# Mutating a nanobody against the Sigma D regulator

## The starting design and how it sat

The starting design was a 123-residue nanobody, modelled against a helical face of the Sigma D regulator from the Alteromonas/Salinimonas group.

Target sequence: MLDKLEQLQDQWGGHSTIVDSWLNARQQLLIHYCQLAGLNKTSVSLPEQQQVSEFCNMLMDYLSAGHFEVYELLVSDDDEGLGLKQRVYPLLSATTDSALKFNDDFATELSAVNSRRFDRELAALGEVLEDRFTLEDKLIQHMFEAHGPKHIQRAQQAKSD

Starting nanobody: QVQLVESGGGLVQAGGSLRLSCAASGFISSSNFMGWYRQAPGKEREFVAAISSSGGRTYYADSVKGRFTISRDNAKNTVYLQMNSLKPEDTAVYYCAVLRLGGLPTAEGVDYWGQGTQVTVSS

Predicted structure:
């Protein structure tokens, strides 16, 4: 995940402040995910509720920025863009549902009763995030390679008009 | 079961202001956003603004940025839309909504709708 993210940031960086901030949020989310997953390997205690709540807040920030701000910038208004939306957006929605369920289950209350479920659900969330990032990277690659940074600048400019 | 009740709509002259309210009852999870959509005659419902359950995250359609402000009072379970510098193009039925961050950034991601309140902006 981090290696692919670094390659994408090298290709994309500096073309949109909205996309740049979003990819930085993904990096921070992954760092915190790995910290939580590493704490689970020590085996005897749950992570602190504050650590889980902070991760869930970062997860919600990442998801909401994509949904409300970023995806519109990445998909062109032509037949290729429409086809990409039709293929990718339903699969993104499925990964969103899984991530929101994790937030609902753990963001405010983590107990000894659900500790084994937490480890299992955290591992499952990692797989969901990999799938989601792969889908999002297809959107980014489509826009960068097919239309270039100038298309994104025009789309942002048109929305401002 | 969630119920949403809007209020505050009406007739206003261009350049004026209105404040819409949406009182929610029932359980709304921390994963949900609340927000406002609007529908002009003959058009699809469009996103206007959204706010997270904590109130810490807000989002706006480009057409209303700088003029509209979404806020919430968690003690009253109520979401507000302060609409300033109103234009005739803002004329629509405004719907309160509870949404999940799923799928497209369109009305299809809405779990619950209010009945709507009419806003009419005259020139």
């Amino acid at each position: 995940m981090l290696d692919k993210l670094e390659q994408l940031q090298d290709q994309w960086g500096g073309h949109s402040t909205i996309v740049d901030s979003w990819l930085n949020a993904r990096q921070q989310l992954l760092i915190h995910y790995c910290q939580l997953a590493g704490l689970n390997k020590t085996s005897v205690s749950l992570p602190e509720q504050q650590q889980v709540s902070e991760f869930c807040n970062m997860l919600m920030d990442y998801l909401s920025a994509g949904h409300f701000e970023v995806y519109e910038l990445l998909v062109s208004d032509d037949d290729e863009g429409l086809g990409l939306k039709q293929r990718v957006y339903p699969l993104l929605s499925a990964t969103t549902d899984s991530a929101l369920k994790f937030n609902d289950d753990f963001a405010t209350e983590l107990s000894a009763v659900n500790s084994r479920r937490f480890d299992r659900e955290l591992a499952a969330l990692g797989e969901v995030l990999e799938d989601r990032f792969t889908l999002e990277d297809k959107l980014i690659q489509h826009m960068f390679e097919a239309h270039g940074p100038k298309h994104i600048q025009r789309a942002q400019q048109a929305k401002s008009d | 079961q969630v119920q949403l009740v809007e209020s505050g709509g009406g007739l206003v002259q261009a350049g004026g202001s209105l404040r819409l309210s949406c009182a929610a009852s029932g359980f709304i999870s921390s994963s949900n956003f609340m927000g406002w959509y609007r529908q002009a005659p003959g058009k699809e419902r469009e996103f206007v603004a959204a706010i997270s359950s904590s109130g810490g995250r807000t989002y706006y359609a480009d057409s209303v940025k700088g003029r509209f402000t979404i806020s919430r009072d968690n003690a009253k379970n109520t979401v507000y839309l302060q609409m300033n510098s109103l234009k005739p193009e803002d004329t629509a039925v405004y719907y309160c909504a509870v949404l999940r961050l799923g799928g497209l950034p369109t009305a299809e991601g809405v779990d619950y709708w209010g009945q709507g309140t009419q806003v009419t902006v005259s020139s």

Residues are numbered sequentially along each chain, without an antibody numbering scheme. All structures and changes in binding described here came from computation, and none was measured.

The nanobody's Phe33, Phe47, Ala50, Tyr59, Leu99 and Leu101 gathered around the target's Phe68. In CDR1, Ser29, Ser30 and Ser31 made hydrogen bonds in the patch around target Asn103 and Asp104. Arg57 in CDR2 formed a salt bridge with target Asp61, and Arg100 in CDR3 formed another with target Asp97. Further along CDR3, Leu104 touched the target's Tyr89 and Pro105 its His67.

Each trial was compared with the baseline, the best design up to that point, which at first was this one.

## Trial 1: S31T

S31T, in CDR1, made computed binding go down. Ser31 had rested against target Leu100 and hydrogen-bonded to its backbone, as well as to Asn103 and Asp104. Threonine keeps the hydroxyl but adds a methyl group, which may have been awkward among these polar contacts. The variant could not be placed reliably on the target, so the cause remained uncertain. The baseline was unchanged.

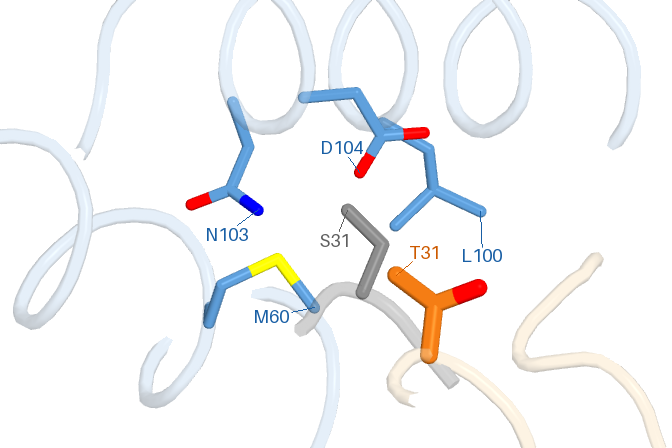
S31T near target Met60, Leu100, Asn103 and Asp104, with the old side chain in gray, the new one in orange and the target's residues in blue. These views use one predicted model apiece and draw its polar contacts as dashes; the text counts only contacts that most of the models share.

## Trial 2: S30A

With S30A, also in CDR1, the design ranked about level with the baseline. Ser30 had hydrogen-bonded to target Asn103, whereas alanine, lacking the hydroxyl, only grazed Asn103 and Asp104. Elsewhere, the binder's Tyr59 gained contact with target Ala65. The lost bond seemed to be worth little, as is common where water can replace a partner. The mutation was not kept.

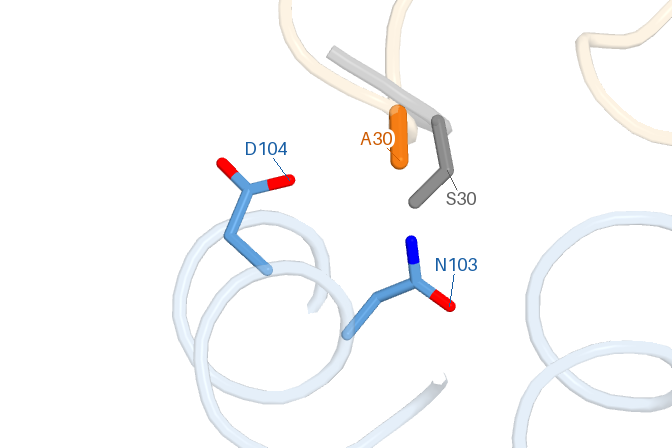
S30A beside target Asn103 and Asp104.

## Trial 3: L101I + G102A

The CDR3 pair L101I + G102A scored far below the baseline. Leu101 had nestled among target Leu63, Ser64, His67 and Phe68, with its backbone hydrogen-bonded to Thr96, while Gly102 had made only faint contact. No dependable complex emerged for the variant. Isoleucine branches closer to the backbone than leucine, and alanine allows fewer backbone shapes than glycine, so either could have spoiled the loop's fit. Both were discarded.

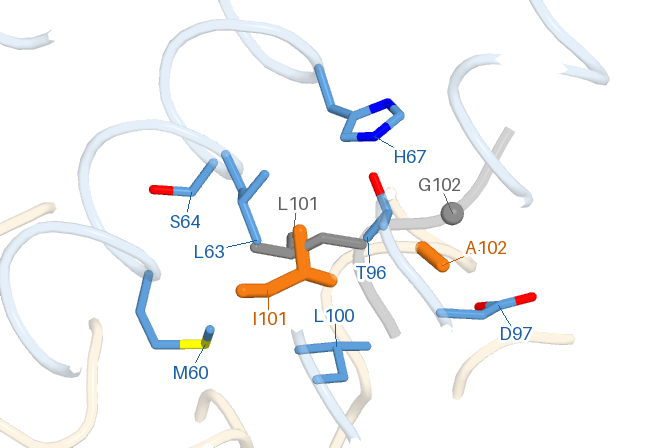
L101I + G102A among target Met60, Leu63, Ser64, His67, Thr96, Asp97 and Leu100.

## Trial 4: G55N

Computed binding went up with G55N in CDR2. Gly55 had no lasting contact with the target, but the asparagine hydrogen-bonded to target Asn57 and Asp61. Its amide can both donate and accept hydrogen bonds, which plausibly suited this polar patch. The binder's Tyr59 also gained contact with target Ala65, including a bond to its backbone, and Leu104 reached target Tyr71. This variant became the baseline.

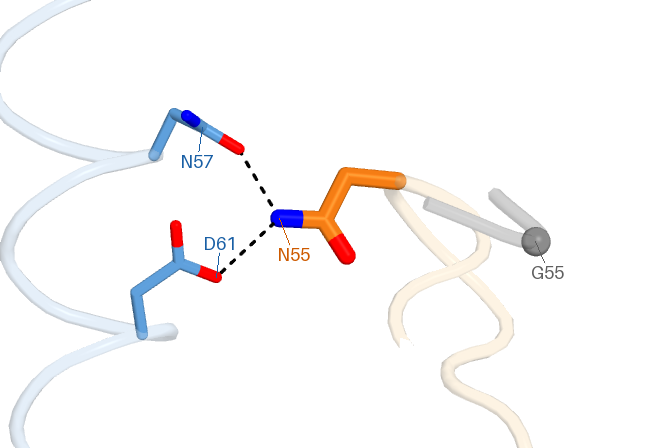
G55N with target Asn57 and Asp61, the old binder superimposed on the new pose.

## Trial 5: F33Y

F33Y, in CDR1, ranked lower than the baseline. Phe33 had lain against target Ser64 and Phe68. Tyrosine kept both contacts and added a hydrogen bond to Ser64, so the contacts alone did not explain the drop. Perhaps burying the hydroxyl cost more than its bond repaid. Phenylalanine stayed.

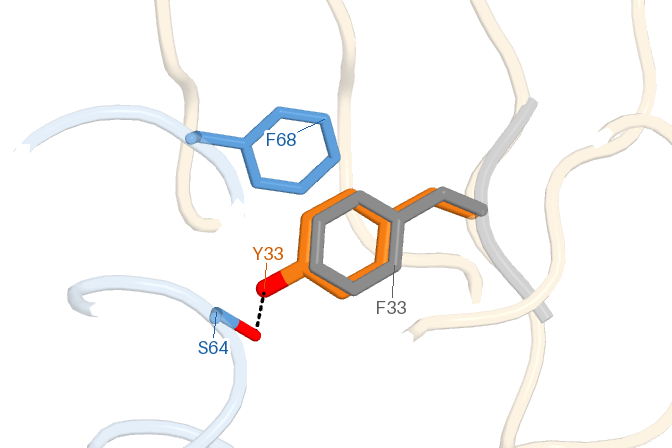
F33Y against target Ser64 and Phe68.

## Trial 6: Y59Q + R100H

Combining Y59Q in CDR2 with R100H in CDR3 sent computed binding sharply down, and left the binder's position uncertain. Tyr59 had covered target Ser64, Ala65, Phe68 and Glu69, hydrogen-bonding to Ser64 and the Ala65 backbone. Arg100, in this baseline, only brushed target His67, Asp97 and Leu100. Losing the broad aromatic ring was the likelier cause, although histidine also gave up arginine's reach and dependable charge. Neither mutation was tested alone or retained.

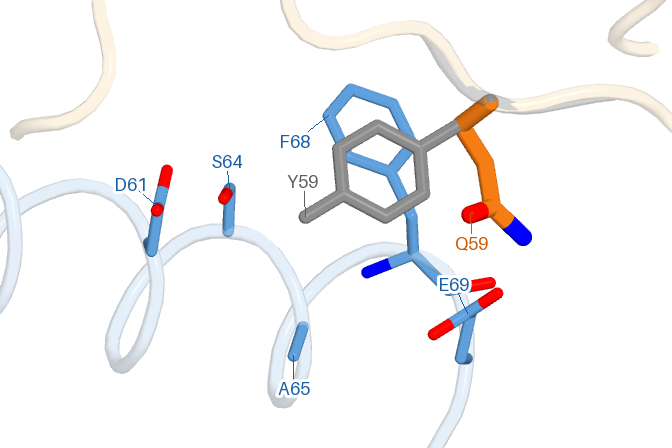
Y59Q near target Asp61, Ser64, Ala65, Phe68 and Glu69, the variant superimposed on the earlier design's pose.

## Trial 7: S30R + L99F

S30R in CDR1 and L99F in CDR3 together scored below the baseline. Ser30, here hydrogen-bonded to target Asp104, gave way to an arginine lying against Thr108. Phe99 touched target Phe68 as leucine had, but the binder's Tyr59 lost its hydrogen bonds to target Ser64 and Ala65, and its packing against Ala65. A larger ring may have crowded the cluster around Phe68, though the arginine could have contributed. The pair was dropped.

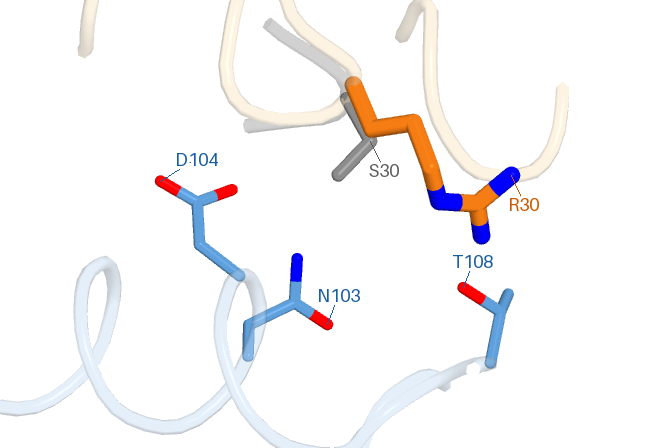
S30R near target Asn103, Asp104 and Thr108.

## Trial 8: L99I + P105I

The design carrying L99I + P105I, both in CDR3, ranked higher. Ile99 kept leucine's contact with target Phe68. Pro105 had touched His67 and Phe68, while Ile105 touched only Phe68, and the binder's Leu104 lost contact with target Tyr71 and Glu72. These contacts offered no clear reason for the gain. The isoleucines may have fitted the aromatic ring better, or removing proline may have relaxed the loop. Both entered the baseline.

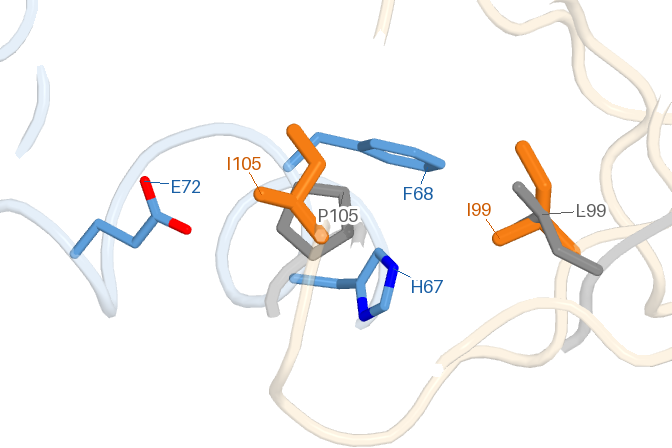
L99I + P105I beside target His67, Phe68 and Glu72.

## Trial 9: S30E + R57Y

S30E in CDR1 with R57Y in CDR2 ranked much lower, and yielded no trustworthy pose. Arg57 had lain against target Asp61 and formed a salt bridge that neutral tyrosine cannot make. Ser30 had scarcely reached target Asp104, but glutamate would bring a negative charge near that acid. Either electrostatic change could have hurt, and neither was carried forward.

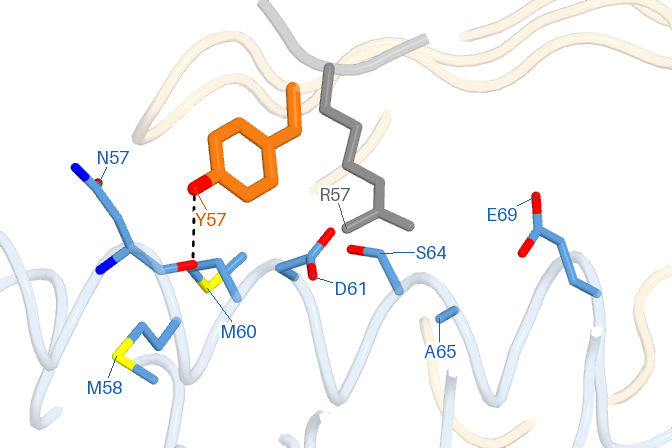
R57Y near target Asn57, Met58, Met60, Asp61, Ser64, Ala65 and Glu69.

## Trial 10: F33L + I105F

Computed binding fell steeply with F33L in CDR1 plus I105F in CDR3. Both original residues had touched target Phe68, and Phe33 also met Ser64. The variant had no reliable placement to inspect. Both replacements were hydrophobic, so shape was a plausible problem: leucine may have left a gap, or the new phenylalanine may have needed too much room. The baseline stood.

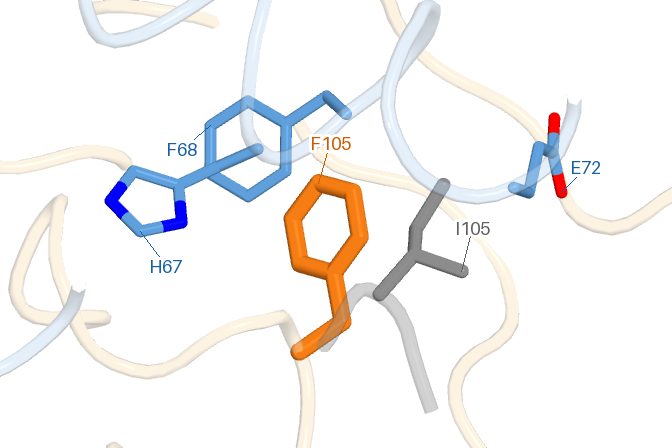
I105F beside target His67, Phe68 and Glu72.

## Trial 11: G102P

G102P, in CDR3, scored well below the baseline, by a large margin. The backbone of Gly102 had hydrogen-bonded to target His67, whereas proline sat against Ser64 in a shifted pose. The binder's Tyr59 lost its bonds to target Ser64 and Ala65, and Ile99 came away from target Phe68. Proline restricts the backbone and has no amide hydrogen, so it probably could not reproduce the glycine's geometry. Glycine was retained.

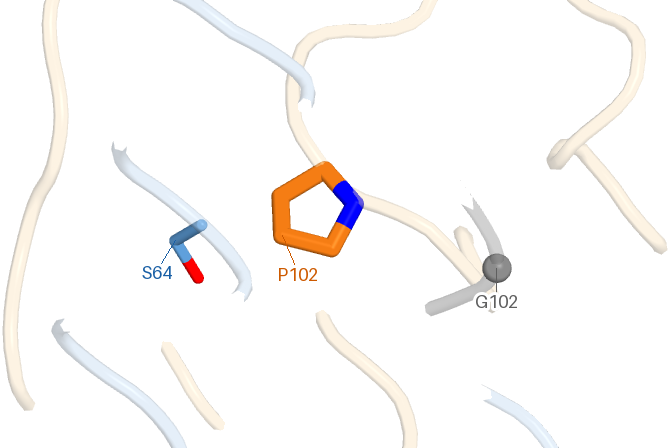
G102P with target Ser64, the old binder superimposed on the new pose.

## Trial 12: G103V + L104T

G103V + L104T, neighbours in CDR3, raised computed binding. Gly103 had offered a backbone hydrogen bond to target His67; valine instead settled against Tyr71, Tyr89, Leu92 and Ser93. Thr104 kept leucine's backbone bond to His67 but gave up its contact with Tyr89, and the binder's Ile105 gained contact with His67. Valine appeared to take over the largely hydrophobic patch, perhaps helped by a smaller neighbour, although their contributions were not separated. The pair joined the baseline.

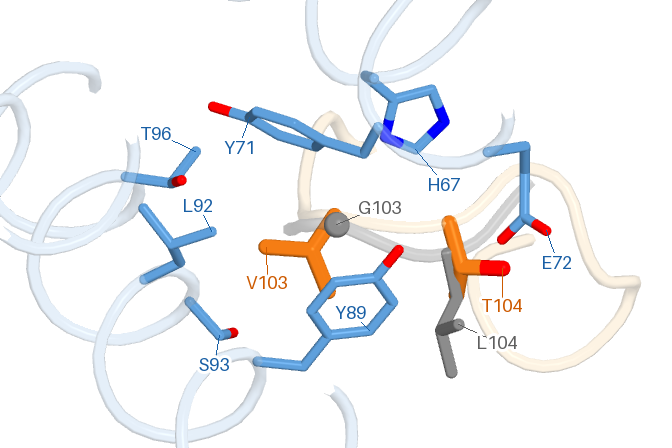
G103V + L104T among target His67, Tyr71, Glu72, Tyr89, Leu92, Ser93 and Thr96.

## Trial 13: S30R + S31T

S30R + S31T, in CDR1, left computed binding essentially unchanged. Arg30 hydrogen-bonded to target Asn103, which serine had only skimmed. Thr31 exchanged serine's bond to target Asp104 for contact with Met60, Leu100 and Asn103. Gains and losses may have balanced, and the pair was not adopted.

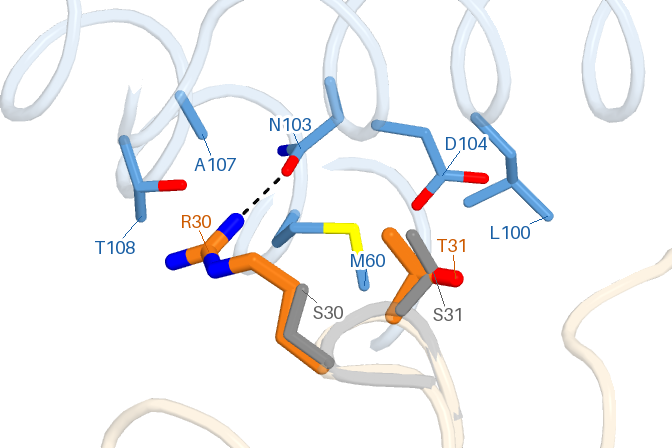
S30R + S31T near target Met60, Leu100, Asn103, Asp104, Ala107 and Thr108.

## Trial 14: S31T + G109T

Pairing S31T with G109T in CDR3 gave a design that ranked alongside the baseline. Thr31 made the same exchange as in trial 13. Thr109 reached target His67, where glycine had made no steady contact, and the backbone of the binder's Gly102 bonded to target Thr96. The extra contacts brought no net predicted benefit, so the baseline remained.

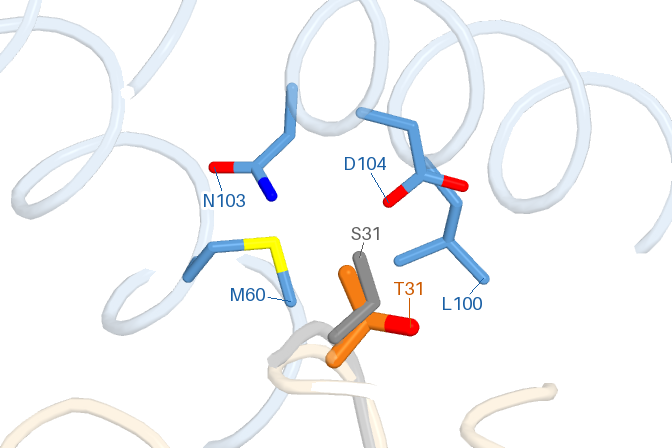
S31T beside target Met60, Leu100, Asn103 and Asp104.

## Trial 15: S31T

S31T alone scored about the same as the baseline. Threonine again traded the bond to target Asp104 for contact with Met60, Leu100 and Asn103. The binder's Val103 gained a backbone bond to target His67, while Leu101 lost touch with target Leu63. In trial 1 this mutation had lowered computed binding, but serine then held a richer hydrogen-bond network and perhaps had more to lose. Ser31 was kept.

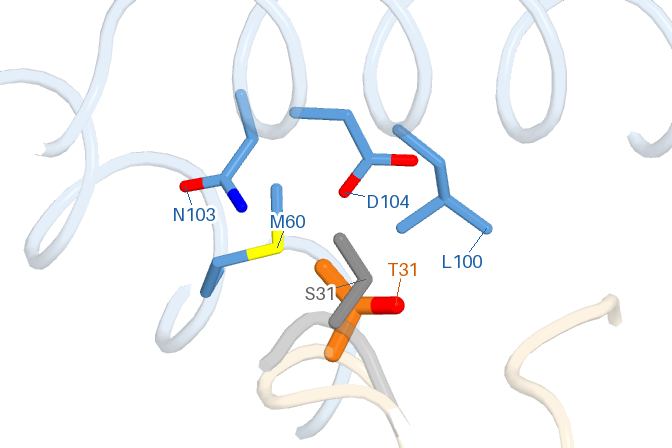
S31T on this baseline, with target Met60, Leu100, Asn103 and Asp104.

## The best design

The design from trial 12 was the best overall, carrying G55N + L99I + G103V + L104T + P105I. It ranked far higher than the start, and its interface was predicted with confidence.

Final nanobody: QVQLVESGGGLVQAGGSLRLSCAASGFISSSNFMGWYRQAPGKEREFVAAISSSNGRTYYADSVKGRFTISRDNAKNTVYLQMNSLKPEDTAVYYCAVIRLGVTITAEGVDYWGQGTQVTVSS

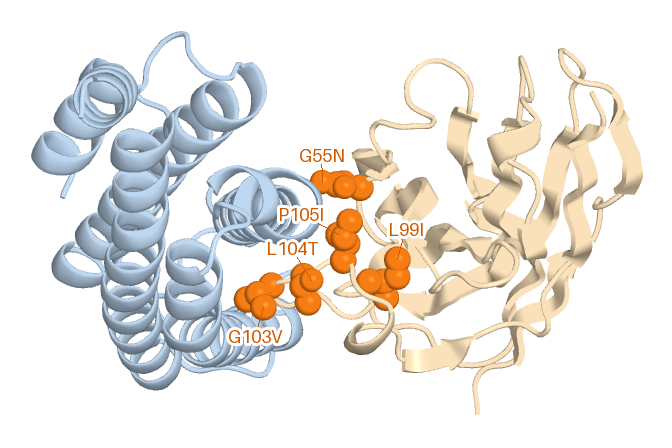
The whole final complex, with the target in pale blue, the binder in pale orange and the side chains that differ from the start as orange spheres.

## What this target wants from a binder

The predictions favored a closely fitted hydrophobic cluster around target Phe68, built from the binder's Phe33, Phe47, Ala50, Tyr59, Ile99, Leu101 and Ile105. They also favored Val103, a compact nonpolar residue, against target Tyr71, Tyr89 and Leu92, in company with Thr104. Gly102 and Thr104 held target His67 through their backbones.

Around this core, the favored design placed an amide, Asn55, by target Asn57 and Asp61, and positive charges, Arg57 and Arg100, opposite Asp61 and Asp97. Ser31 bonded to target Asp104, though threonine served about equally in the final setting. Position 30 tolerated alanine, and arginine alongside Thr31, without gain.

The clearest changes to avoid, by these predictions, were proline at binder position 102 and tyrosine at 33. Replacing Arg57, Tyr59 or Leu101, shrinking Phe33, or putting phenylalanine at 99 or 105 also looked risky, but that evidence came only from paired mutations.